The target is an acetyltransferase from Bacilli, possibly a single domain of a longer protein. The site runs along its N-terminal strand, through a loop and into the start of a helix, and takes in neighbouring parts of the fold. The binder is an antibody Fv. Every structure and every change in binding described here comes from computation, and none has been measured at the bench.

Target sequence: MDYVINNLLPSHEALQELYLSVGWHIYVARNKNMQLLLKNAYTYVTAWHDEQLIGLCRVISDGLTIAYIQDILIRPEFQNKGLGSHLIKDISQQLEGMRQIVLITDATSETIAFYKANQLKVLDE

Starting design: VH: QVQLQQSGAELVRPGTSVKVSCKASGYTFTRFNMEWIKQRPGQGLEWIGVIDPSDGETNYNEKFRVKATLTADKSSSTAYMQLSSLTSDDSAVYFCAREGFDYWGQGTLVTVSA VL: DIVMTQAAPSVPVTPGESVSISCRSSKSLPIGPNIVSVFWFLQRPGQSPQVLIYRASKRASGVPDRFSGSGSGTAFTLRISRVEAEDVGVYYCMQYNHSTGTFGSGTRLEIK

A model of the two together, with the target as the first chain:
């Protein structure tokens, strides 16, 4: 599966398409300018295949101690093919030196299994 | 195959305006931003600005903020750059390029002559 | 803002040999927490520029492996091994960050 990972800013429509493809309708409904999600992020990476935005990872952080991975989105047809791990790896390299890297996600079996496979641990109560 | 076809050469008088077009084909026009670049004869490249054709949002090199106006027409898959208050310094070849710079138009020569 | 400097306006080379073209930024790149976004372009006479390298070191699709990019911080290099006649033209570096770009002044590759 050929894809390219870069930090080019996708168009508003490309971002809408990605967010809608994974069912994140609230982000689309609430944000007239989707590019601001990335412009205001601490950092992000995007993934492209056949001129289509297929994945995104964006981070919120103070730049010093903690980084919060806000979104990891992958179009359904590209899931379970290693792209998520590549996005996390690229982001983790940019976050070298952070004391804590965290995210909050749905506690579904599928979601938990994905993040465990990428060296993240579920925090106990 | 991705193609960016620009409008033909322009010979214009100082103080007037000109509008250069860049018609995209072979991809979904609204999924990629469009960049504009200036090259004076025998000189290097200058980045003018970028437009998101899906919503019309722009960002300009401050040098060109007053000089250039970028627009896009989704129905015709065409990006436009208008140059205003033309002077001899505006004589150049102007390129459009798709975000990522993997595809470029052929360039449009604008000559400002008294 | 950021200035990209290509100190050599031209570089002579013998076909079959290797050459390096240098580009220096006025500020360390990337600006802020980001991946580096430095491009290299070739513009052959009478043609539009074509991208060779993105992200300082990644070859664009269809670009021969004899082109390679390297560098970080303020110093970036394009290396062309086994130079061919078709490589003649002007090479530009460019930094592109947050939808804002700045080109270097260009370096002309000339065959001896």
């Amino acid at each position: 599966m050929d894809y390219v990972i870069n930090n080019l800013l996708p168009s508003h429509e490309a971002l809408q398409e990605l967010y809608l493809s994974v069912g994140w309708h609230i982000y689309v409904a609430r944000n007239k300018n989707m590019q601001l999600l990335l412009k205001n992020a601490y950092t992000y990476v995007t993934a492209w295949h056949d001129e289509q935005l297929i994945g995104l990872c964006r981070v919120i952080s103070d730049g010093l101690t903690i980084a919060y991975i806000q979104d990891i989105l992958i179009r359904p047809e590209f899931q379970n093919k290693g792209l998520g791990s590549h996005l996390i790896k690229d982001i983790s390299q940019q976050l070298e030196g952070m004391r804590q890297i965290v995210l909050i996600t749905d506690a579904t079996s599928e979601t938990i299994a994905f993040y465990k496979a990428n060296q993240l641990k579920v925090l106990d109560e | 195959q991705v193609q960016l076809q620009q409008s033909g050469a322009e010979l214009v008088r100082p103080g007037t305006s000109v509008k250069v077009s860049c018609k995209a084909s072979g991809y979904t026009f609204t999924r990629f931003n469009m960049e504009w670049i200036k090259q004076r004869p025998g000189q290097g490249l200058e980045w003018i600005g970028v437009i998101d054709p899906s919503d019309g949002e722009t960002n300009y090199n401050e040098k060109f903020r007053v000089k250039a106006t970028l627009t896009a027409d989704k129905s015709s898959s065409t990006a436009y750059m208008q140059l205003s208050s033309l002077t001899s310094d505006d004589s150049a070849v102007y390129f459009c390029a798709r975000e990522g710079f993997d595809y470029w138009g052929q360039g449009t020569l604008v000559t400002v002559s008294a | 803002d950021i200035v990209m400097t290509q100190a050599a306006p031209s570089v002579p080379v013998t076909p079959g040999e290797s050459v390096s073209i240098s580009c220096r930024s006025s500020k360390s790149l990337p600006i802020g927490p980001n991946i580096v976004s430095v491009f290299w372009f070739l513009q052959r006479p009478g043609q539009s520029p074509q991208v060779l390298i993105y992200r300082a070191s990644k070859r664009a699709s269809g670009v021969p492996d004899r082109f390679s990019g390297s560098g970080s911080g303020t110093a970036f290099t394009l290396r062309i091994s086994r130079v061919e006649a078709e490589d003649v033209g002007v090479y530009y570096c460019m930094q592109y960050n947050h939808s804002t770009g700045t080109f270097g002044s260009g370096t002309r590759l000339e065959i001896k």

Numbering is sequential along each chain rather than by an antibody scheme. Binder residues carry VH or VL, and residues without a prefix belong to the target. In the starting model, CDR-H1 and CDR-H2 meet the stretch from L9 to E17, with further contacts to Q35, W48 and E51, while CDR-H3 reaches L8, L9 and E51. VL lies along V4 to N7 and also touches Y42, T43 and D90. Each variant is built on, and compared with, the best design so far, called the parent sequence.

The first variant is VH R31W, in CDR-H1. The arginine forms a salt bridge with E17, and its backbone hydrogen-bonds to S11. The result is a large predicted loss, and the model cannot place the variant reliably. Tryptophan probably brings too much nonpolar bulk to an acidic helix face while giving up the pairing with E17.

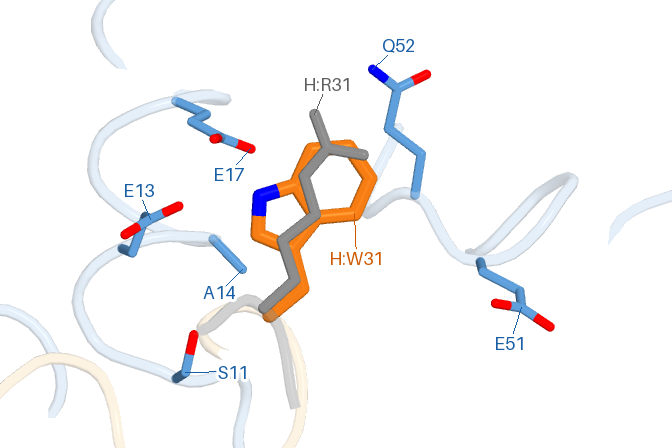
VH R31W laid onto the parent's pose near S11, E13 and E17, with the old side chain gray, the new one orange and target residues blue. Dashes in these pictures mark polar contacts in a single prediction; the description keeps to bonds found in a majority of the models.

VH D52A comes paired with VL Y54D. The CDR-H2 aspartate rests against S11 and hydrogen-bonds to Q35 and the H12 backbone, while the framework tyrosine lies against V4. This variant is much less likely to bind, by the model, and has no dependable pose. Alanine cannot make the aspartate's hydrogen bonds, and a charge is a poor partner for valine, so either mutation could be responsible.

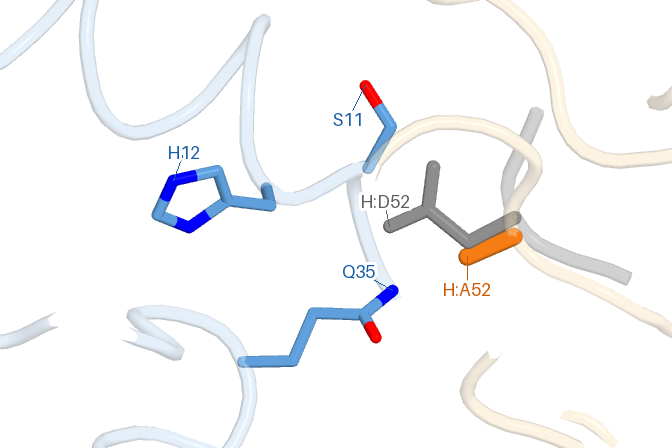
VH D52A beside S11, H12 and Q35.

Another variant combines VH D52N with VL Y54D, changing the same partners of H12, Q35 and V4. Again the predicted loss is large and the placement uncertain. Asparagine keeps the aspartate's shape and some of its hydrogen bonding, but that does not rescue a variant that also carries the VL mutation.

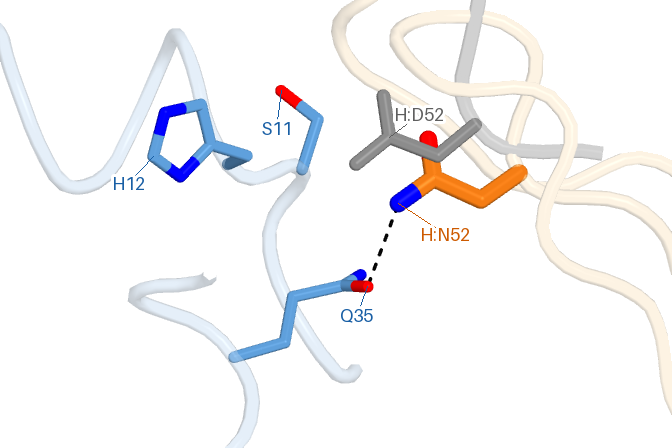
VH D52N with S11, H12 and Q35.

VH T30Y and VL Y54L are tried together. The CDR-H1 threonine hydrogen-bonds to E13 and, through its backbone, to S11; the VL tyrosine is the one against V4. The pair is expected to hurt badly, and no reliable complex emerges. A tyrosine ring may not fit where a short hydroxyl side chain meets E13, though the leucine could also be at fault.

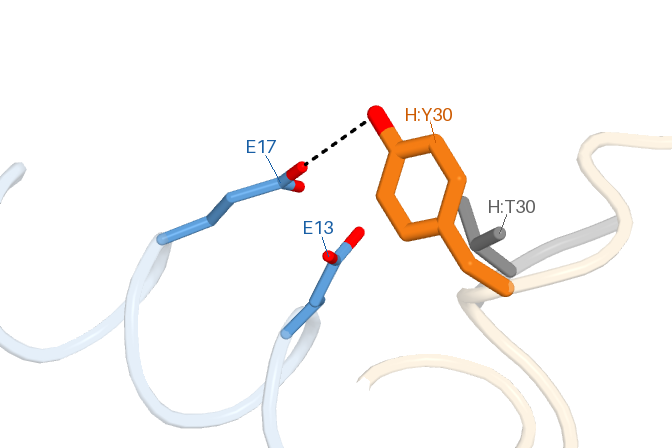
VH T30Y near E13 and E17.

VH D52N is then made alone, at the residue that links S11, H12 and Q35. It brings a large predicted loss, with no trustworthy pose, so this mutation is damaging even with VL Y54 intact. The H12 backbone NH at the start of the helix and the Q35 amide probably favor a charged group whose oxygens both accept hydrogen bonds. Asparagine removes the charge and turns an acceptor into a donor.

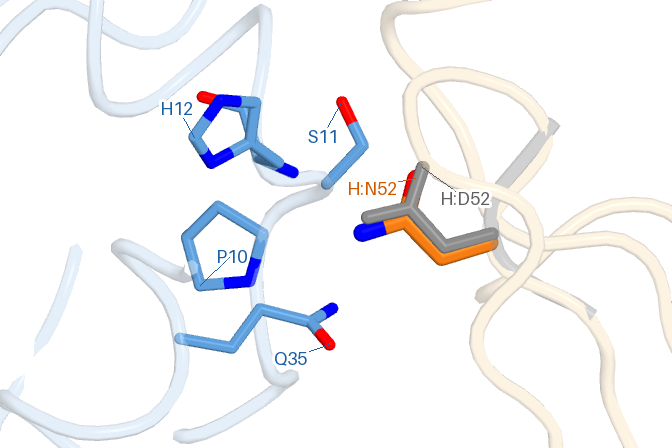
VH D52N laid onto the parent's pose, with P10, S11, H12 and Q35.

VL N97L changes a CDR-L3 residue that has no consistent contact with the target. It gives a predicted gain and joins the parent sequence. The leucine does not engage the target either, but contacts shift elsewhere. VH N33 gains a hydrogen bond to Q35, and VL Y54 meets N6. In CDR-L1, VL P33 and VL N34 lose their hydrogen bonds to T43 and N7, and VL I35 leaves N6. An indirect effect on loop shape is possible, but the contacts do not explain the gain.

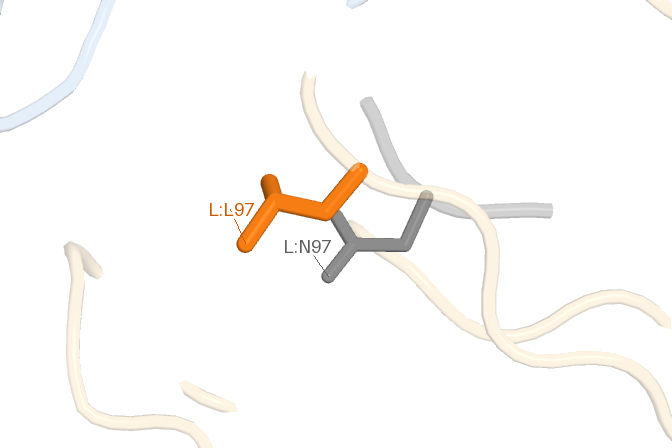
VL N97L, with no target residue close enough to be drawn.

In CDR-H3, VH R98H is combined with VH E99Y. The arginine forms a salt bridge with E51, and the glutamate lies against L8 and L9 and hydrogen-bonds to the L9 backbone. By the model, binding becomes far less likely, and the pose is unresolved. A shorter, mostly neutral histidine would weaken the pairing with E51, and tyrosine may crowd the leucines. The two effects cannot be separated.

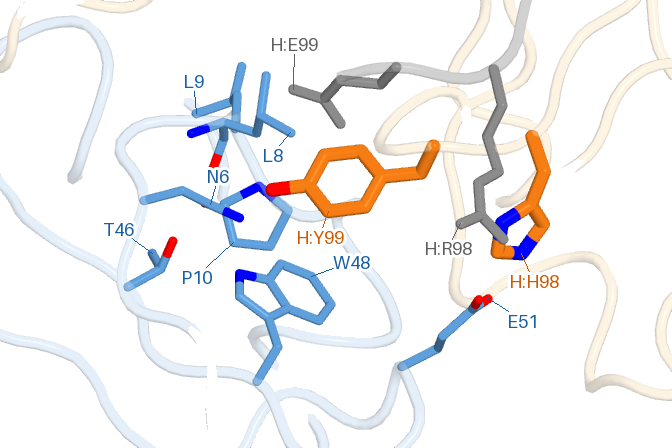
VH R98H and VH E99Y among L8, L9, W48 and E51.

The next variant carries VH R31H and VL S99N. The arginine pairs with E17 and holds S11 through its backbone, while the CDR-L3 serine only grazes L9 and K39. Predicted binding is essentially unchanged, and the parent sequence stays. The histidine hydrogen-bonds to E13 and E17, sits against E13 and A14, and adds a backbone-to-backbone bond with S11. The asparagine remains peripheral, and VH D102 ends up near the like charge of E51. The histidine's contacts may simply make up for the lost salt bridge, as its small polar ring seems to suit this surface better than tryptophan does.

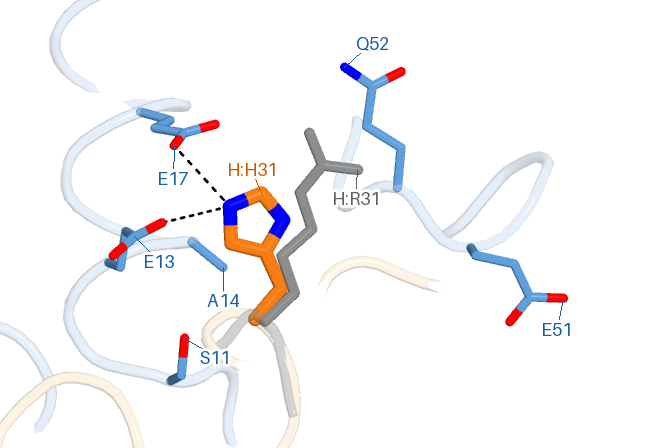
VH R31H with S11, E13, A14 and E17.

VH N33R replaces a CDR-H1 asparagine that hydrogen-bonds to Q35 and the L9 backbone. The mutation is expected to hurt severely, and the model finds no convincing placement. Arginine is probably too long for this space, and it brings a charge to partners that are neutral.

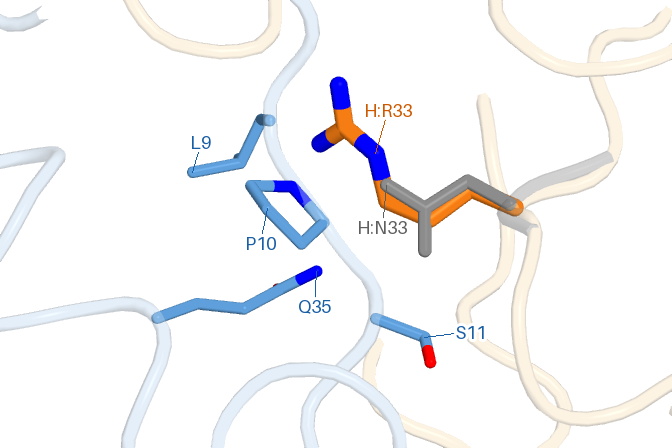
VH N33R laid onto the parent's pose, near L9, P10, S11 and Q35.

VH R31H returns alongside VH E99I, replacing the arginine that pairs with E17 and the glutamate that meets L8 and L9. This variant is more likely to bind, by the model, and both mutations are carried forward. The histidine repeats its contacts with S11, E13, A14 and E17, the isoleucine rests on L9, and VH V2 reaches E51. Neither VH position 99 nor VH N33 now hydrogen-bonds to the L9 backbone. Removing a charge beside the leucines may be favorable, but neither mutation is tested alone, so the gain belongs to the pair.

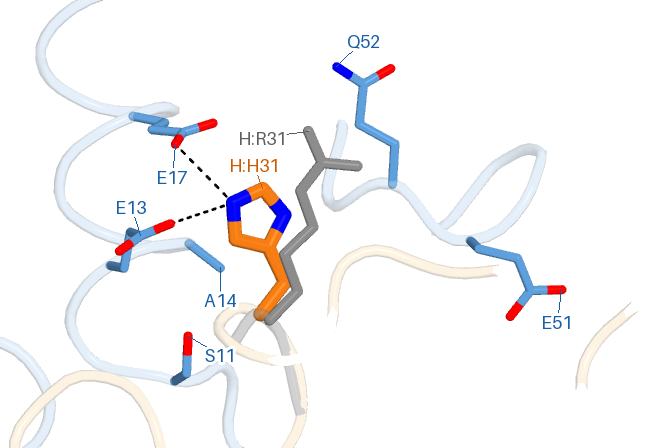
VH R31H beside S11, E13, A14 and E17.

VH D52R and VH I99V together alter the hydrogen-bond partner of H12 and Q35 and the side chain against L9. The predicted loss is large, with no credible pose. Arginine is the likelier cause, since it reverses the charge at a position where even asparagine is poorly tolerated. The valine's own effect is unknown.

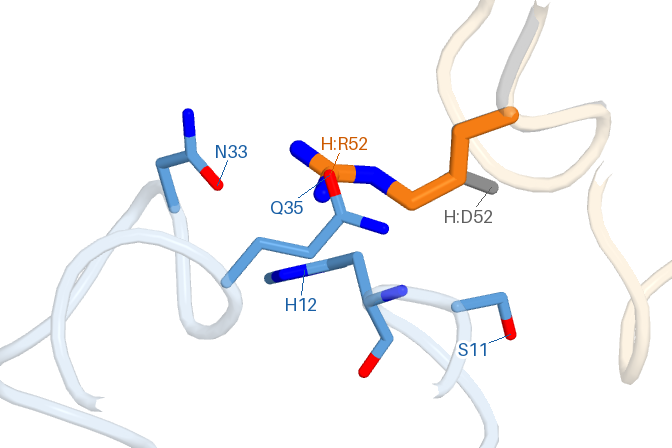
VH D52R laid onto the parent's pose, with the target's S11, H12, N33 and Q35.

VH I99S puts a small polar residue in place of the isoleucine against L9. The prediction hardly moves, and isoleucine is retained. Serine only brushes L8, but VH F32 now meets that leucine and VH N33 recovers its bond to the L9 backbone, while VL H98 loses contact with K39. Neighbours appear to compensate, which suggests that a hydrophobic side chain is not essential here.

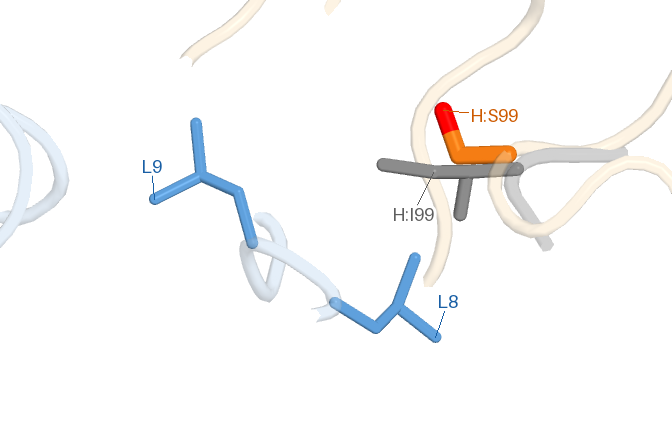
VH I99S next to L8 and L9.

VH S54Y is paired with VL G32E. The CDR-H2 serine sits against E13 and hydrogen-bonds to its backbone, and the CDR-L1 glycine makes only glancing contact with Y42. A large predicted loss follows. The tyrosine lies against H12 and E13 without that hydrogen bond, and the glutamate still scarcely reaches Y42. Losing a short hydroxyl at the start of the helix is a plausible cause, although replacing glycine could also strain CDR-L1.

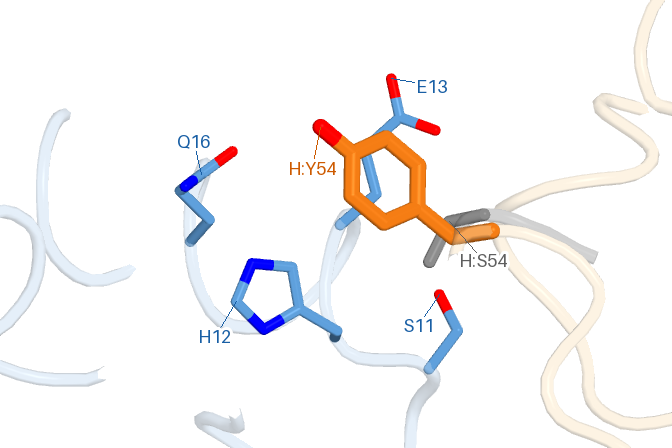
VH S54Y with S11, H12, E13 and Q16.

VL F39L changes a CDR-L1 residue with no stable target contact. The effect is neutral in the model, and the mutation is not kept. Leucine also stays clear of the target. The contacts of VH V2 with E51, VL Y54 with N6 and VL H98 with K39 disappear, which suggests that they contribute little.

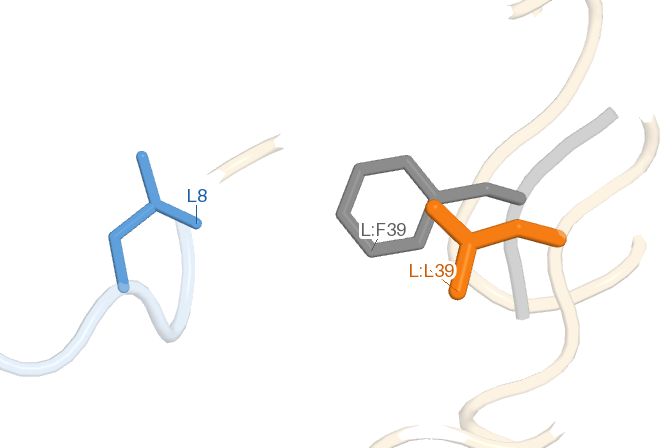
VL F39L and the target's L8.

VH N33Q is made with VH D55S. The asparagine hydrogen-bonds to Q35, and the CDR-H2 aspartate lies against H12. The pair is expected to help and enters the parent sequence. Both new residues keep those contacts. In addition, VH D52 settles against Q35 and VH S54 gains a hydrogen bond to the H12 backbone, while VL Y54 and VL H98 lose touch with N6 and K39. CDR-H2 may seat more closely with a smaller, neutral residue next to VH D52, but the two mutations share the credit.

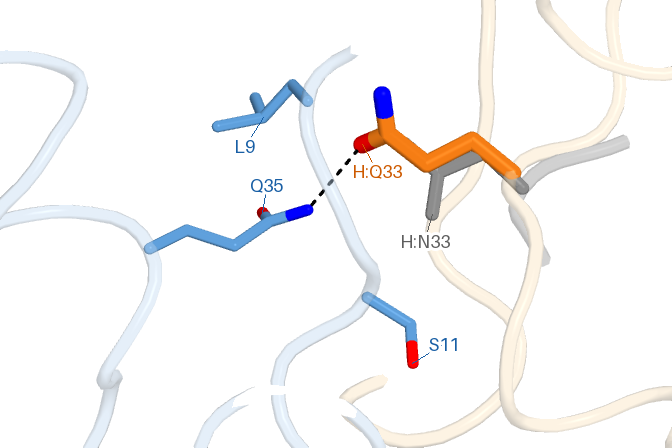
VH N33Q with L9, S11 and Q35.

VL A60F and VL S99N change a CDR-L2 alanine with no regular target contact and the CDR-L3 serine at the edge of L9. There is no appreciable predicted change, so neither is adopted. The phenylalanine finds no lasting partner on the target. The asparagine now rests against L9, apparently too marginal a contact to matter.

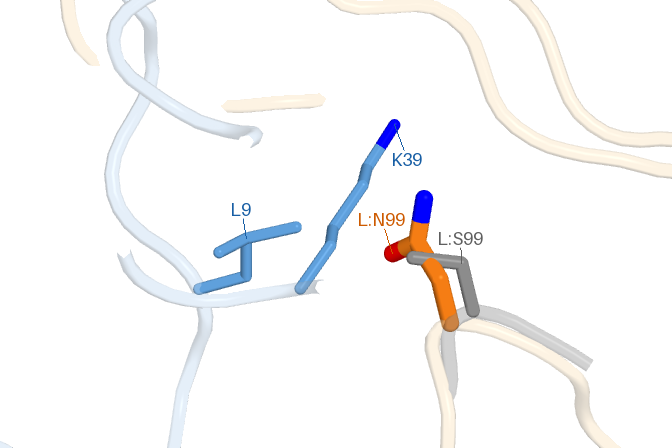
VL S99N near L9 and K39.

The best design overall carries VH R31H, VH N33Q, VH D55S, VH E99I and VL N97L. By the model, it is far more likely to bind than the starting design, and its interface is predicted with confidence.

Final design: VH: QVQLQQSGAELVRPGTSVKVSCKASGYTFTHFQMEWIKQRPGQGLEWIGVIDPSSGETNYNEKFRVKATLTADKSSSTAYMQLSSLTSDDSAVYFCARIGFDYWGQGTLVTVSA VL: DIVMTQAAPSVPVTPGESVSISCRSSKSLPIGPNIVSVFWFLQRPGQSPQVLIYRASKRASGVPDRFSGSGSGTAFTLRISRVEAEDVGVYYCMQYLHSTGTFGSGTRLEIK

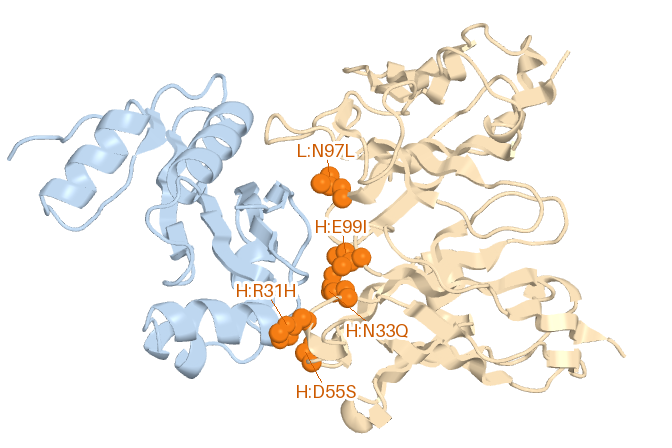
The whole final complex, with the target pale blue, the binder pale orange and side chains that differ from the start as orange spheres.

For this target, the predictions favor compact polar side chains around S11 to E17 and Q35. The clearest preference is aspartate at VH 52, bonded to Q35 and the H12 backbone. Around it, they favor histidine or arginine at VH 31 facing E17, a neutral amide at VH 33 for Q35, and small hydroxyl residues at VH 30, 54 and 55, though the evidence for those three comes from paired mutations. VH R98 is worth keeping opposite E51, with VH F32 against W48 and E51. VH 99, beside L9, accepts isoleucine or serine.

On the VL side, the final model has VL R55 pairing with D90 and meeting N6 and N7, and CDR-L1 lying against N7, Y42, T43 and Q94, but these contacts are not tested directly. Leucine is favored at VL 97 despite making no steady contact. The predictions argue against tryptophan at VH 31, arginine at VH 33 and loss of the carboxylate at VH 52. With less certainty, they also disfavor tyrosine at VH 30, 54 or 99 and replacement of VL Y54.